Client: What surface of the target does this minibinder cover?

Consultant: A largely helical face, with nonpolar and aromatic side chains among charged ones, on a tetratricopeptide repeat-containing protein from Desulfovibrio sp. X2. Every structure and binding effect here is a computational prediction, not a measurement.

Client: Here is the target sequence: MEPAAETANDTGEMTMCACKTLGGLIRAGMDSFNAGDGDAALEQLNDALALSGRIGSQVHQAKIRCNLALVLSHAGNISAAVRHYRTAISLVEGRLGADHPLLDRMRRSVGTFLTDAA

And the starting binder: MKKLTAKEKKRENKRRRAILKIYKLGQELFREIEAEDPDYFDGDLYDEEEEAWREAIRLFEKKINS

Here is the predicted structure of the unmutated complex.
């Protein structure tokens, strides 16, 4: 049974509660990272990522992927970190417009980082 | 425990600075989205997430400087 039937179209209150839960998972994941527990951070952030997919919140998914990228880069997995950043940029393009100055700066920074890594 | 030469540590810190720059740009991006989004719902949760982002930045900068 997919909980998608309880998403924002029918149950705006459920979507708002899920967004509070999502924020809590993101906070918990970054608190774990800041305490030095990268494995717990990844677990909690991946739980948040799954929930964001069920809610359909591209903004929250993008936030989560930025946090995953930081955690993964700290663990030495640079390729995964870059992929998460690229996906996060793509998720918010529709909302901000593809030519948004911050998106342009993020794309350049990711591109320069890949060139340096090669 | 991995031991890095001075050159390797300098290169690793350059990579960390680049990653941190991208993370900081993301923070600015989401602040803009959330400021314009009437659905960003609970000021306490927003403040808590913002604090976690700032703390992550602070700790990552500390590793670069150490």
């Amino acid at each position: 049974m997919e909980p998608a039937a309880e998403t924002a179209n029918d149950t705006g209150e459920m979507t708002m509660c899920a967004c509070k839960t999502l924020g809590g998972l993101i906070r918990a994941g970054m608190d774990s990272f800041n305490a030095g527990d990268g494995d717990a951070a990844l677990e909690q952030l991946n739980d948040a990522l799954a929930l964001s997919g069920r809610i359909g919140s591209q903004v929250h998914q993008a936030k989560i992927r930025c946090n995953l990228a930081l955690v993964l880069s700290h663990a030495g997995n640079i390729s995964a970190a870059v992929r998460h950043y690229r996906t996060a940029i793509s998720l918010v393009e529709g909302r901000l417009g593809a030519d948004h100055p911050l998106l342009d700066r993020m794309r350049r920074s990711v591109g320069t980082f890949l060139t340096d890594a090669a | 425990m991995k031991k890095l030469t001075a050159k390797e540590k300098k290169r690793e810190n350059k990579r960390r600075r680049a990653i941190l720059k991208i993370y900081k740009l993301g923070q600015e991006l989401f602040r803009e989205i959330e400021a314009e989004d009437p659905d960003y719902f609970d000021g306490d949760l927003y403040d808590e997430e913002e604090e976690a982002w700032r703390e992550a930045i602070r700790l990552f900068e500390k590793k670069i400087n150490s």

The first step mutates the binder with R15E, Y23R and E28N. What happens?

Consultant: Predicted affinity decreases sharply. In the starting design, R15 lies against the target's F113 and A117, and E28 against its L102, while Y23 covers its C66, N67 and L70 and hydrogen-bonds to N67. The mutant cannot be placed reliably. Arginine may be a poor substitute for that ring, but the three mutations cannot be separated.

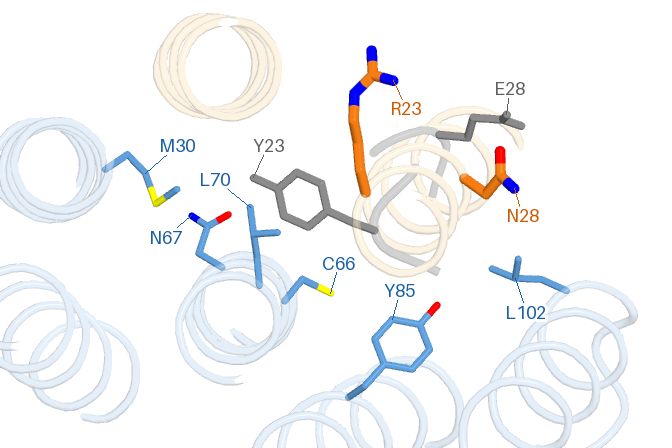
Y23R and E28N near the target's C66, N67, L70 and L102, with old side chains gray, new ones orange and target residues blue. Throughout, dashed lines are the polar contacts of just the one model drawn; the text counts only contacts that most of the models share.

Client: What about F41L and A52L?

Consultant: Predicted affinity is essentially unchanged, so the starting design stays. Neither residue at loop position 41 holds a steady contact. In the second helix, L52 reaches the target's R27, M30 and D31, more than alanine manages, but losses elsewhere may offset that.

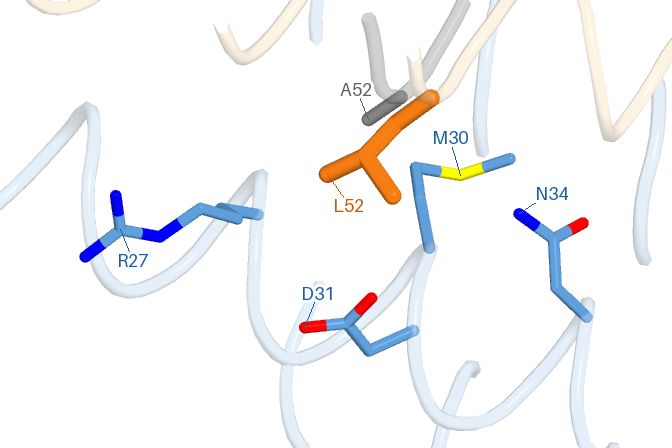
A52L beside the target's R27, M30, D31 and N34.

Client: And G26F, in the first helix?

Consultant: Predicted affinity increases, making this the best design so far. Glycine only brushes the target's M106, whereas phenylalanine nestles among its C66, Y85, A88, I89, V92 and M106. This lone mutation earns the credit, probably by filling a hydrophobic hollow that glycine leaves empty.

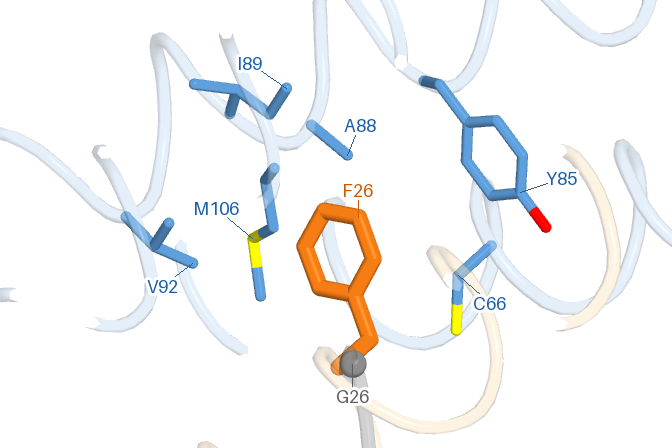
G26F among the target's C66, Y85, A88, I89, V92 and M106.

Client: With F26 in place, how do F30R, A52P and E55K fare?

Consultant: They are far inferior by the score. The binder's F30 rests on the target's V59, A62, K63 and C66; arginine keeps only K63, bringing two positive charges together. Positions 52 and 55 still contact the target's N34, though proline could strain the second helix. Repulsion and lost packing are plausible causes.

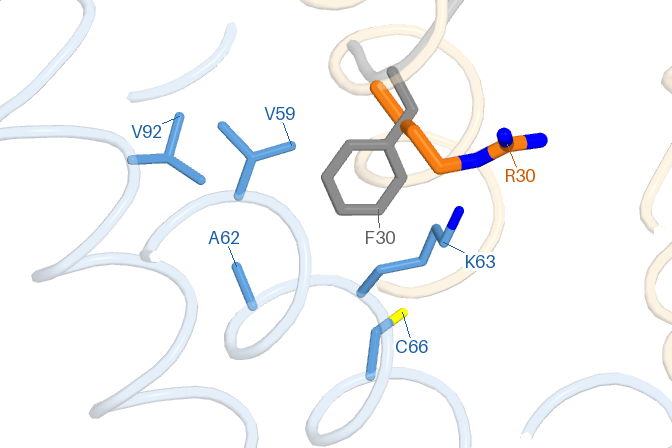
F30R with the target's V59, A62, K63, C66 and V92.

Client: Next, F26Q, E48R and E49K?

Consultant: Predicted affinity decreases steeply, and no dependable binding arrangement emerges. Glutamine replaces the ring in the hydrophobic hollow with a polar group. The binder's E48 and E49 form salt bridges to the target's R27 and K63, and both become positive. Any of these could be costly.

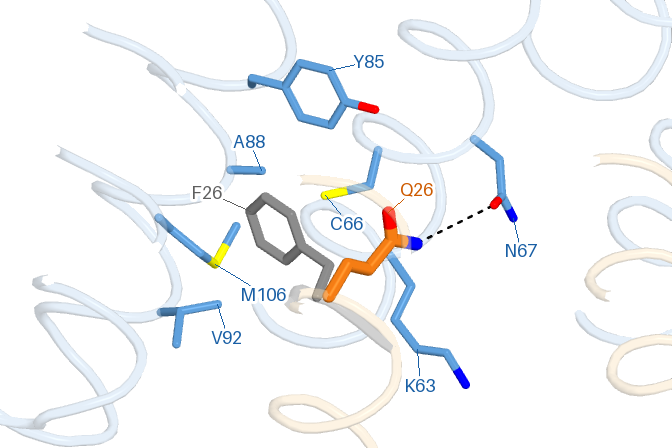
F26Q near the target's C66, Y85, A88, V92 and M106.

Client: What do L29K, I33Q and L59Q do?

Consultant: The result is much inferior by the score. The binder's L29 sits among the target's V92, L96, L102, L103 and M106, and lysine retains only L96 and L102. Position 33 makes slight contact either way, and 59 stays on the target's N34. A charge probably suits that greasy patch poorly.

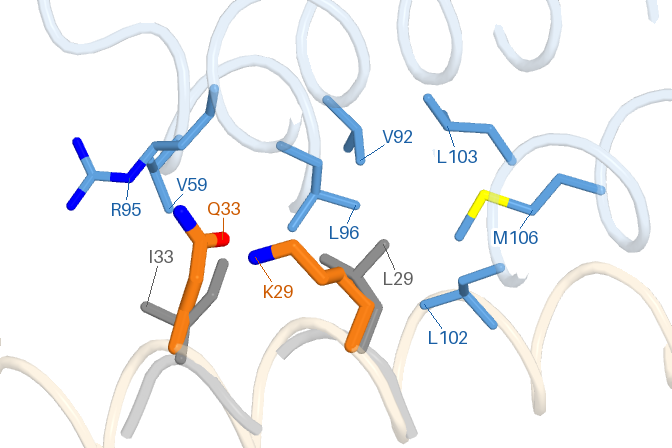
L29K and I33Q near the target's V59, V92, L96, L102 and M106.

Client: How about K21Y, F30N and I33W?

Consultant: Predicted affinity decreases. Tryptophan improves on isoleucine's glancing contacts, settling against the target's V59, A62, V92 and L96, while position 21 remains peripheral. But asparagine gives up the packing of the binder's F30 and only grazes the target's K63, which may outweigh the gain.

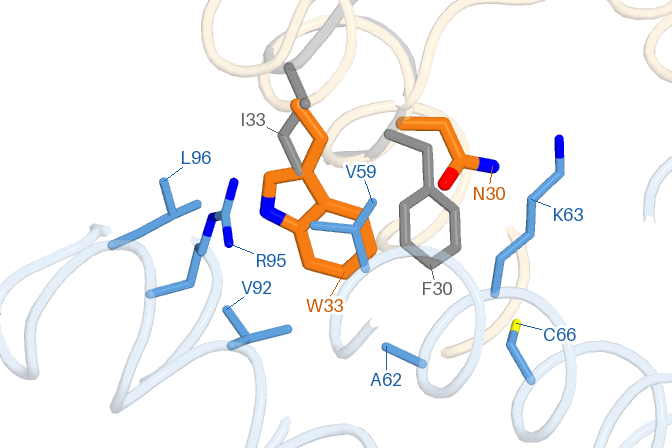
I33W and F30N by the target's V59, A62, K63, C66, V92 and L96.

Client: And L29V with D37Y?

Consultant: This pair is inferior by the score. Valine keeps leucine's partners except the target's L103. In the loop, tyrosine lies against the target's R95 and hydrogen-bonds to it, where aspartate hardly reaches. These modest changes do not clearly explain the decline.

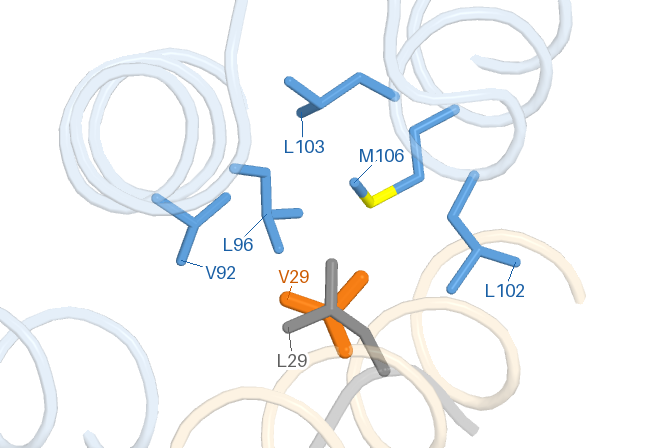
L29V among the target's V92, L96, L102, L103 and M106.

Client: What comes of I19A, L25T and E49V?

Consultant: A decrease in predicted affinity. The binder's I19 packs against the target's S73, Y85 and F113; alanine keeps F113 and a backbone hydrogen bond to Y85. Threonine at 25 loses the target's R105, and valine at 49 trades the salt bridge to its K63 for packing on L22 and H60. Smaller side chains and a lost charge pair may both matter.

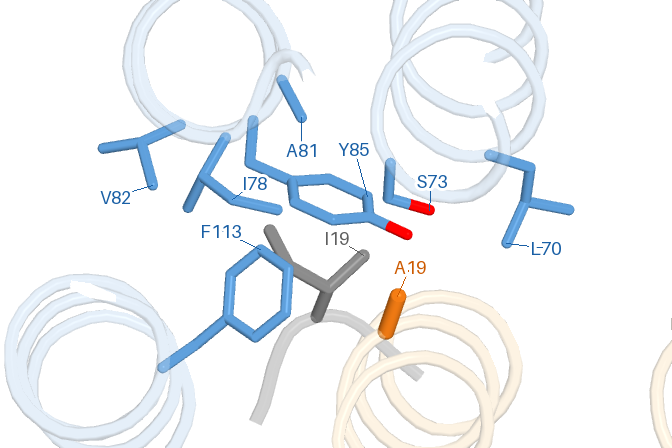
I19A near the target's S73, Y85 and F113.

Client: What about I22V alone?

Consultant: Predicted affinity holds about level, and the G26F variant remains the best design so far. Isoleucine touches the target's Y85, S109 and V110; valine touches its Y85 and M106. The site seems to tolerate one less carbon.

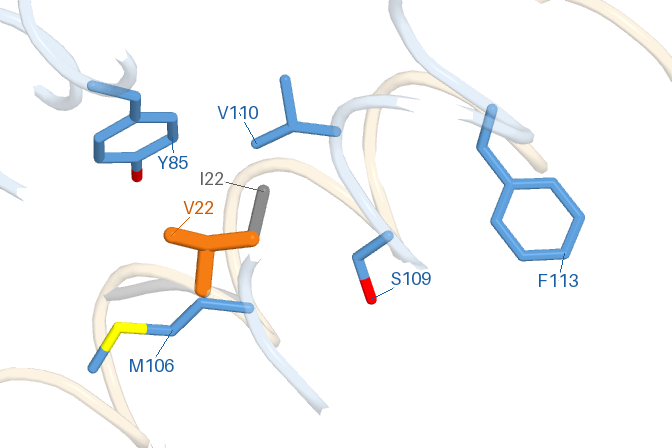
I22V with the target's Y85, M106, S109, V110 and F113.

Client: And R16L together with I22V?

Consultant: That is superior by the score, so both carry forward. Arginine at 16 has no steady partner, and leucine just skims the target's H74. The binder shifts: V22 meets the target's Y85, S109, V110 and F113, and R15 hydrogen-bonds to the backbone of its S73. Since I22V alone is neutral, R16L appears to make the difference, perhaps only alongside valine, though its own faint contact does not explain how.

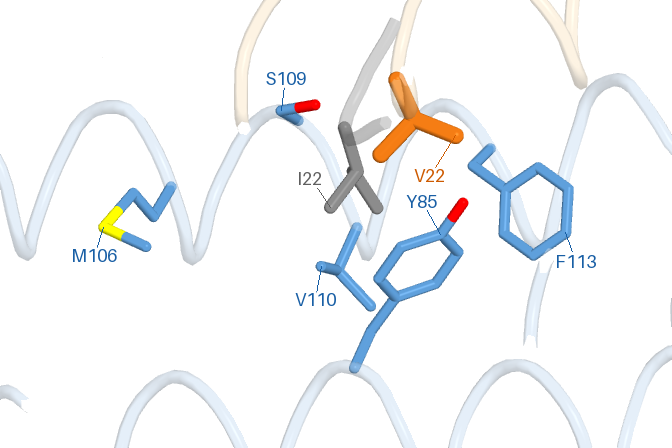
I22V, in the variant with R16L, beside the target's Y85, M106, S109, V110 and F113.

Client: From there, R15L, L45W and A52V?

Consultant: Predicted affinity decreases. Leucine at 15 swaps the hydrogen bond to the target's S73 for packing on its F113 and D116. Tryptophan at 45 moves off the target's C19 and L22 onto G23, I26, R27 and K63, keeping H60, and position 52 stays on its M30. The binder shifts, so the added bulk may come at the expense of overall fit.

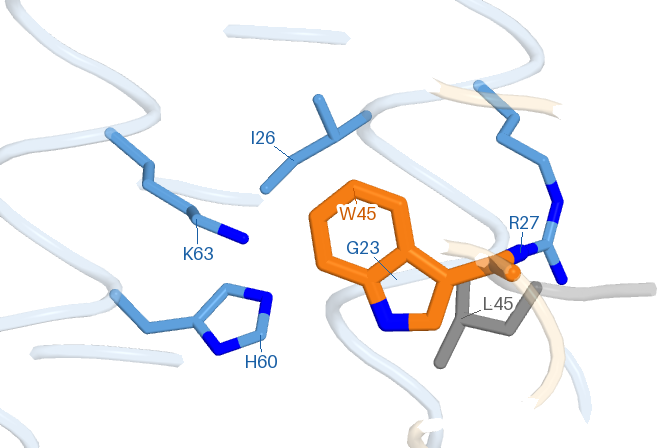
L45W near the target's G23, I26, R27, H60 and K63, with the old binder laid onto the new pose.

Client: How do E34M, D39N and E49Q compare?

Consultant: They are inferior by the score. The binder's E34 and E49 both form salt bridges with the target's K63, and D39 with its R95. The neutral replacements lose all of these, plus E49's hydrogen bond to the target's H60. This suggests that the acids collectively help against this basic surface.

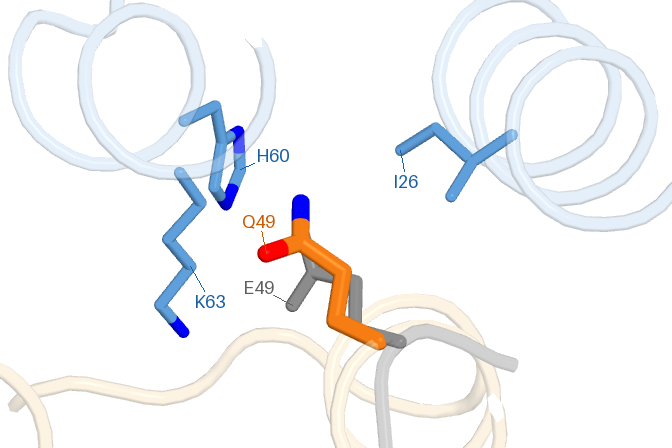
E49Q beside the target's I26, H60 and K63.

Client: What about R15P, L25V and E28L?

Consultant: Again predicted affinity decreases. Proline lies against the target's I78 and F113 but cannot supply arginine's hydrogen bond to S73, and may distort the first helix. Positions 25 and 28 gain only a little contact, with the target's M106 and L102. The binder shifts, and no single cause stands out.

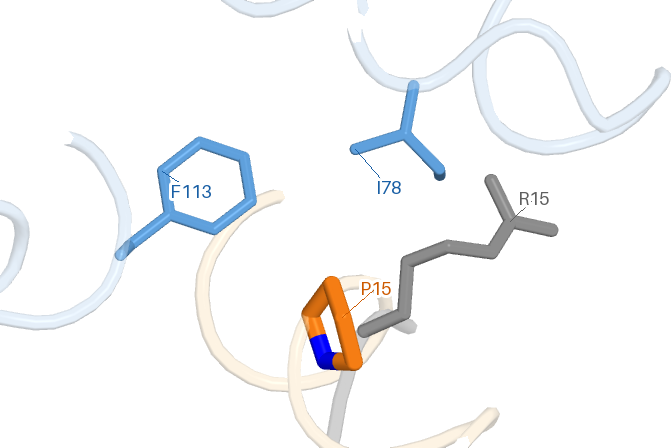
R15P near the target's I78 and F113, with the old binder laid onto the new pose.

Client: And V22A, F30Y and L59M?

Consultant: By the score, that design is inferior. Alanine at 22 loses the target's S109, V110 and F113, keeping Y85 and gaining M106. Tyrosine at 30 leaves the target's A62, C66 and V92, touching V59 and K63, and position 59 moves from its F33 to N34. Alanine may be too small, or the hydroxyl unwelcome among nonpolar neighbors.

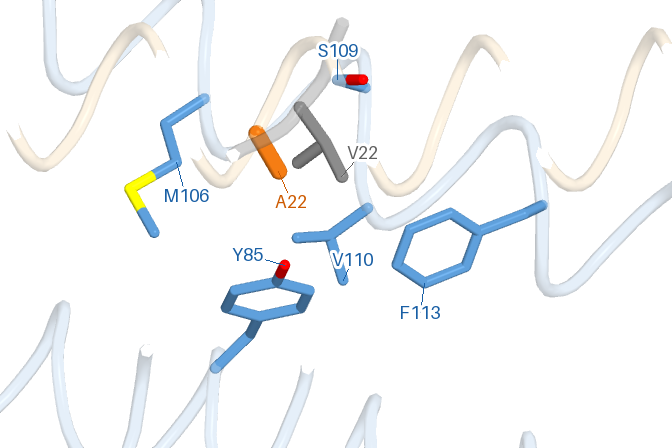
V22A with the target's Y85, M106, S109, V110 and F113.

Client: What happens with L29V, D37Y and W53F?

Consultant: Predicted affinity increases, and all three join the best design so far. Valine keeps leucine's contacts with the target's L102 and M106. Tyrosine replaces a salt bridge to its R95 with packing, and phenylalanine drops tryptophan's contact with its C66. Elsewhere, the binder's F41 gains the target's I55 and S57. L29V and D37Y are unfavorable together earlier, so W53F or the intervening R16L and I22V may account for the reversal.

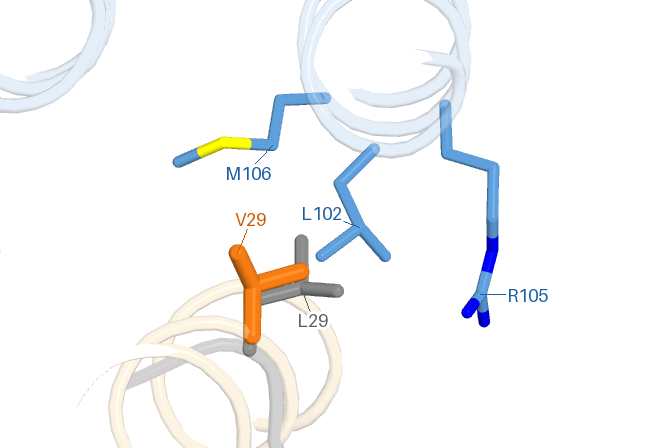
L29V beside the target's L102, R105 and M106.

Client: And I19A, Y46A and E49V?

Consultant: Predicted affinity decreases greatly. Alanine at 19 loses the target's S73, though it keeps F113 and gains L70 and a backbone hydrogen bond to Y85. Alanine at 46 no longer reaches the target's H60, and valine at 49 forfeits both the hydrogen bond to H60 and the salt bridge to K63. The second helix probably loses support, although I19A may contribute too.

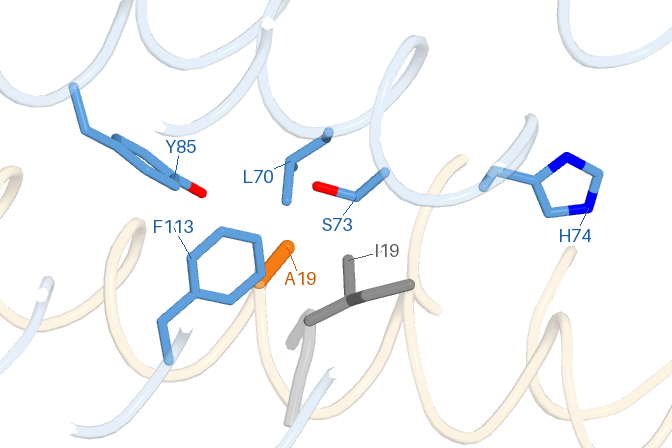
I19A near the target's L70, S73, H74, Y85 and F113.

Client: Which design is best overall?

Consultant: The one carrying R16L, I22V, G26F, L29V, D37Y and W53F. It is far superior to the start by the score, and its interface is confidently predicted. Its sequence is: MKKLTAKEKKRENKRLRAILKVYKLFQEVFREIEAEYPDYFDGDLYDEEEEAFREAIRLFEKKINS

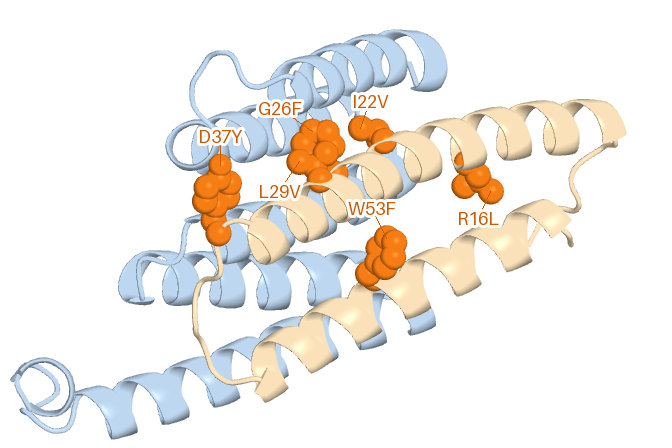
The final complex, with the target pale blue, the binder pale orange and side chains that differ from the start as orange spheres.

Client: So what does this target want from a binder?

Consultant: The predictions favor a hydrophobic face on the first helix. The clearest evidence is for phenylalanine at 26, in the hollow by the target's C66, Y85, I89 and M106. Around it, they favor the binder's aromatic Y23 and F30, aliphatic I19, and valine or a slightly larger aliphatic residue at 22 and 29. Leucine at 16 helps, at least with V22.

Toward the edges, they favor binder acids at 34 and 49 for the target's K63 and at 48 for its R27, with the binder's R15 donating hydrogen bonds to the backbone of the target's S73 and H74.

They disfavor polar or charged residues at binder positions 26, 29 and 30, alanine at 19 or 22, proline in the helices, and neutralizing or reversing those acids. These warnings come from combined mutations, so each is tentative.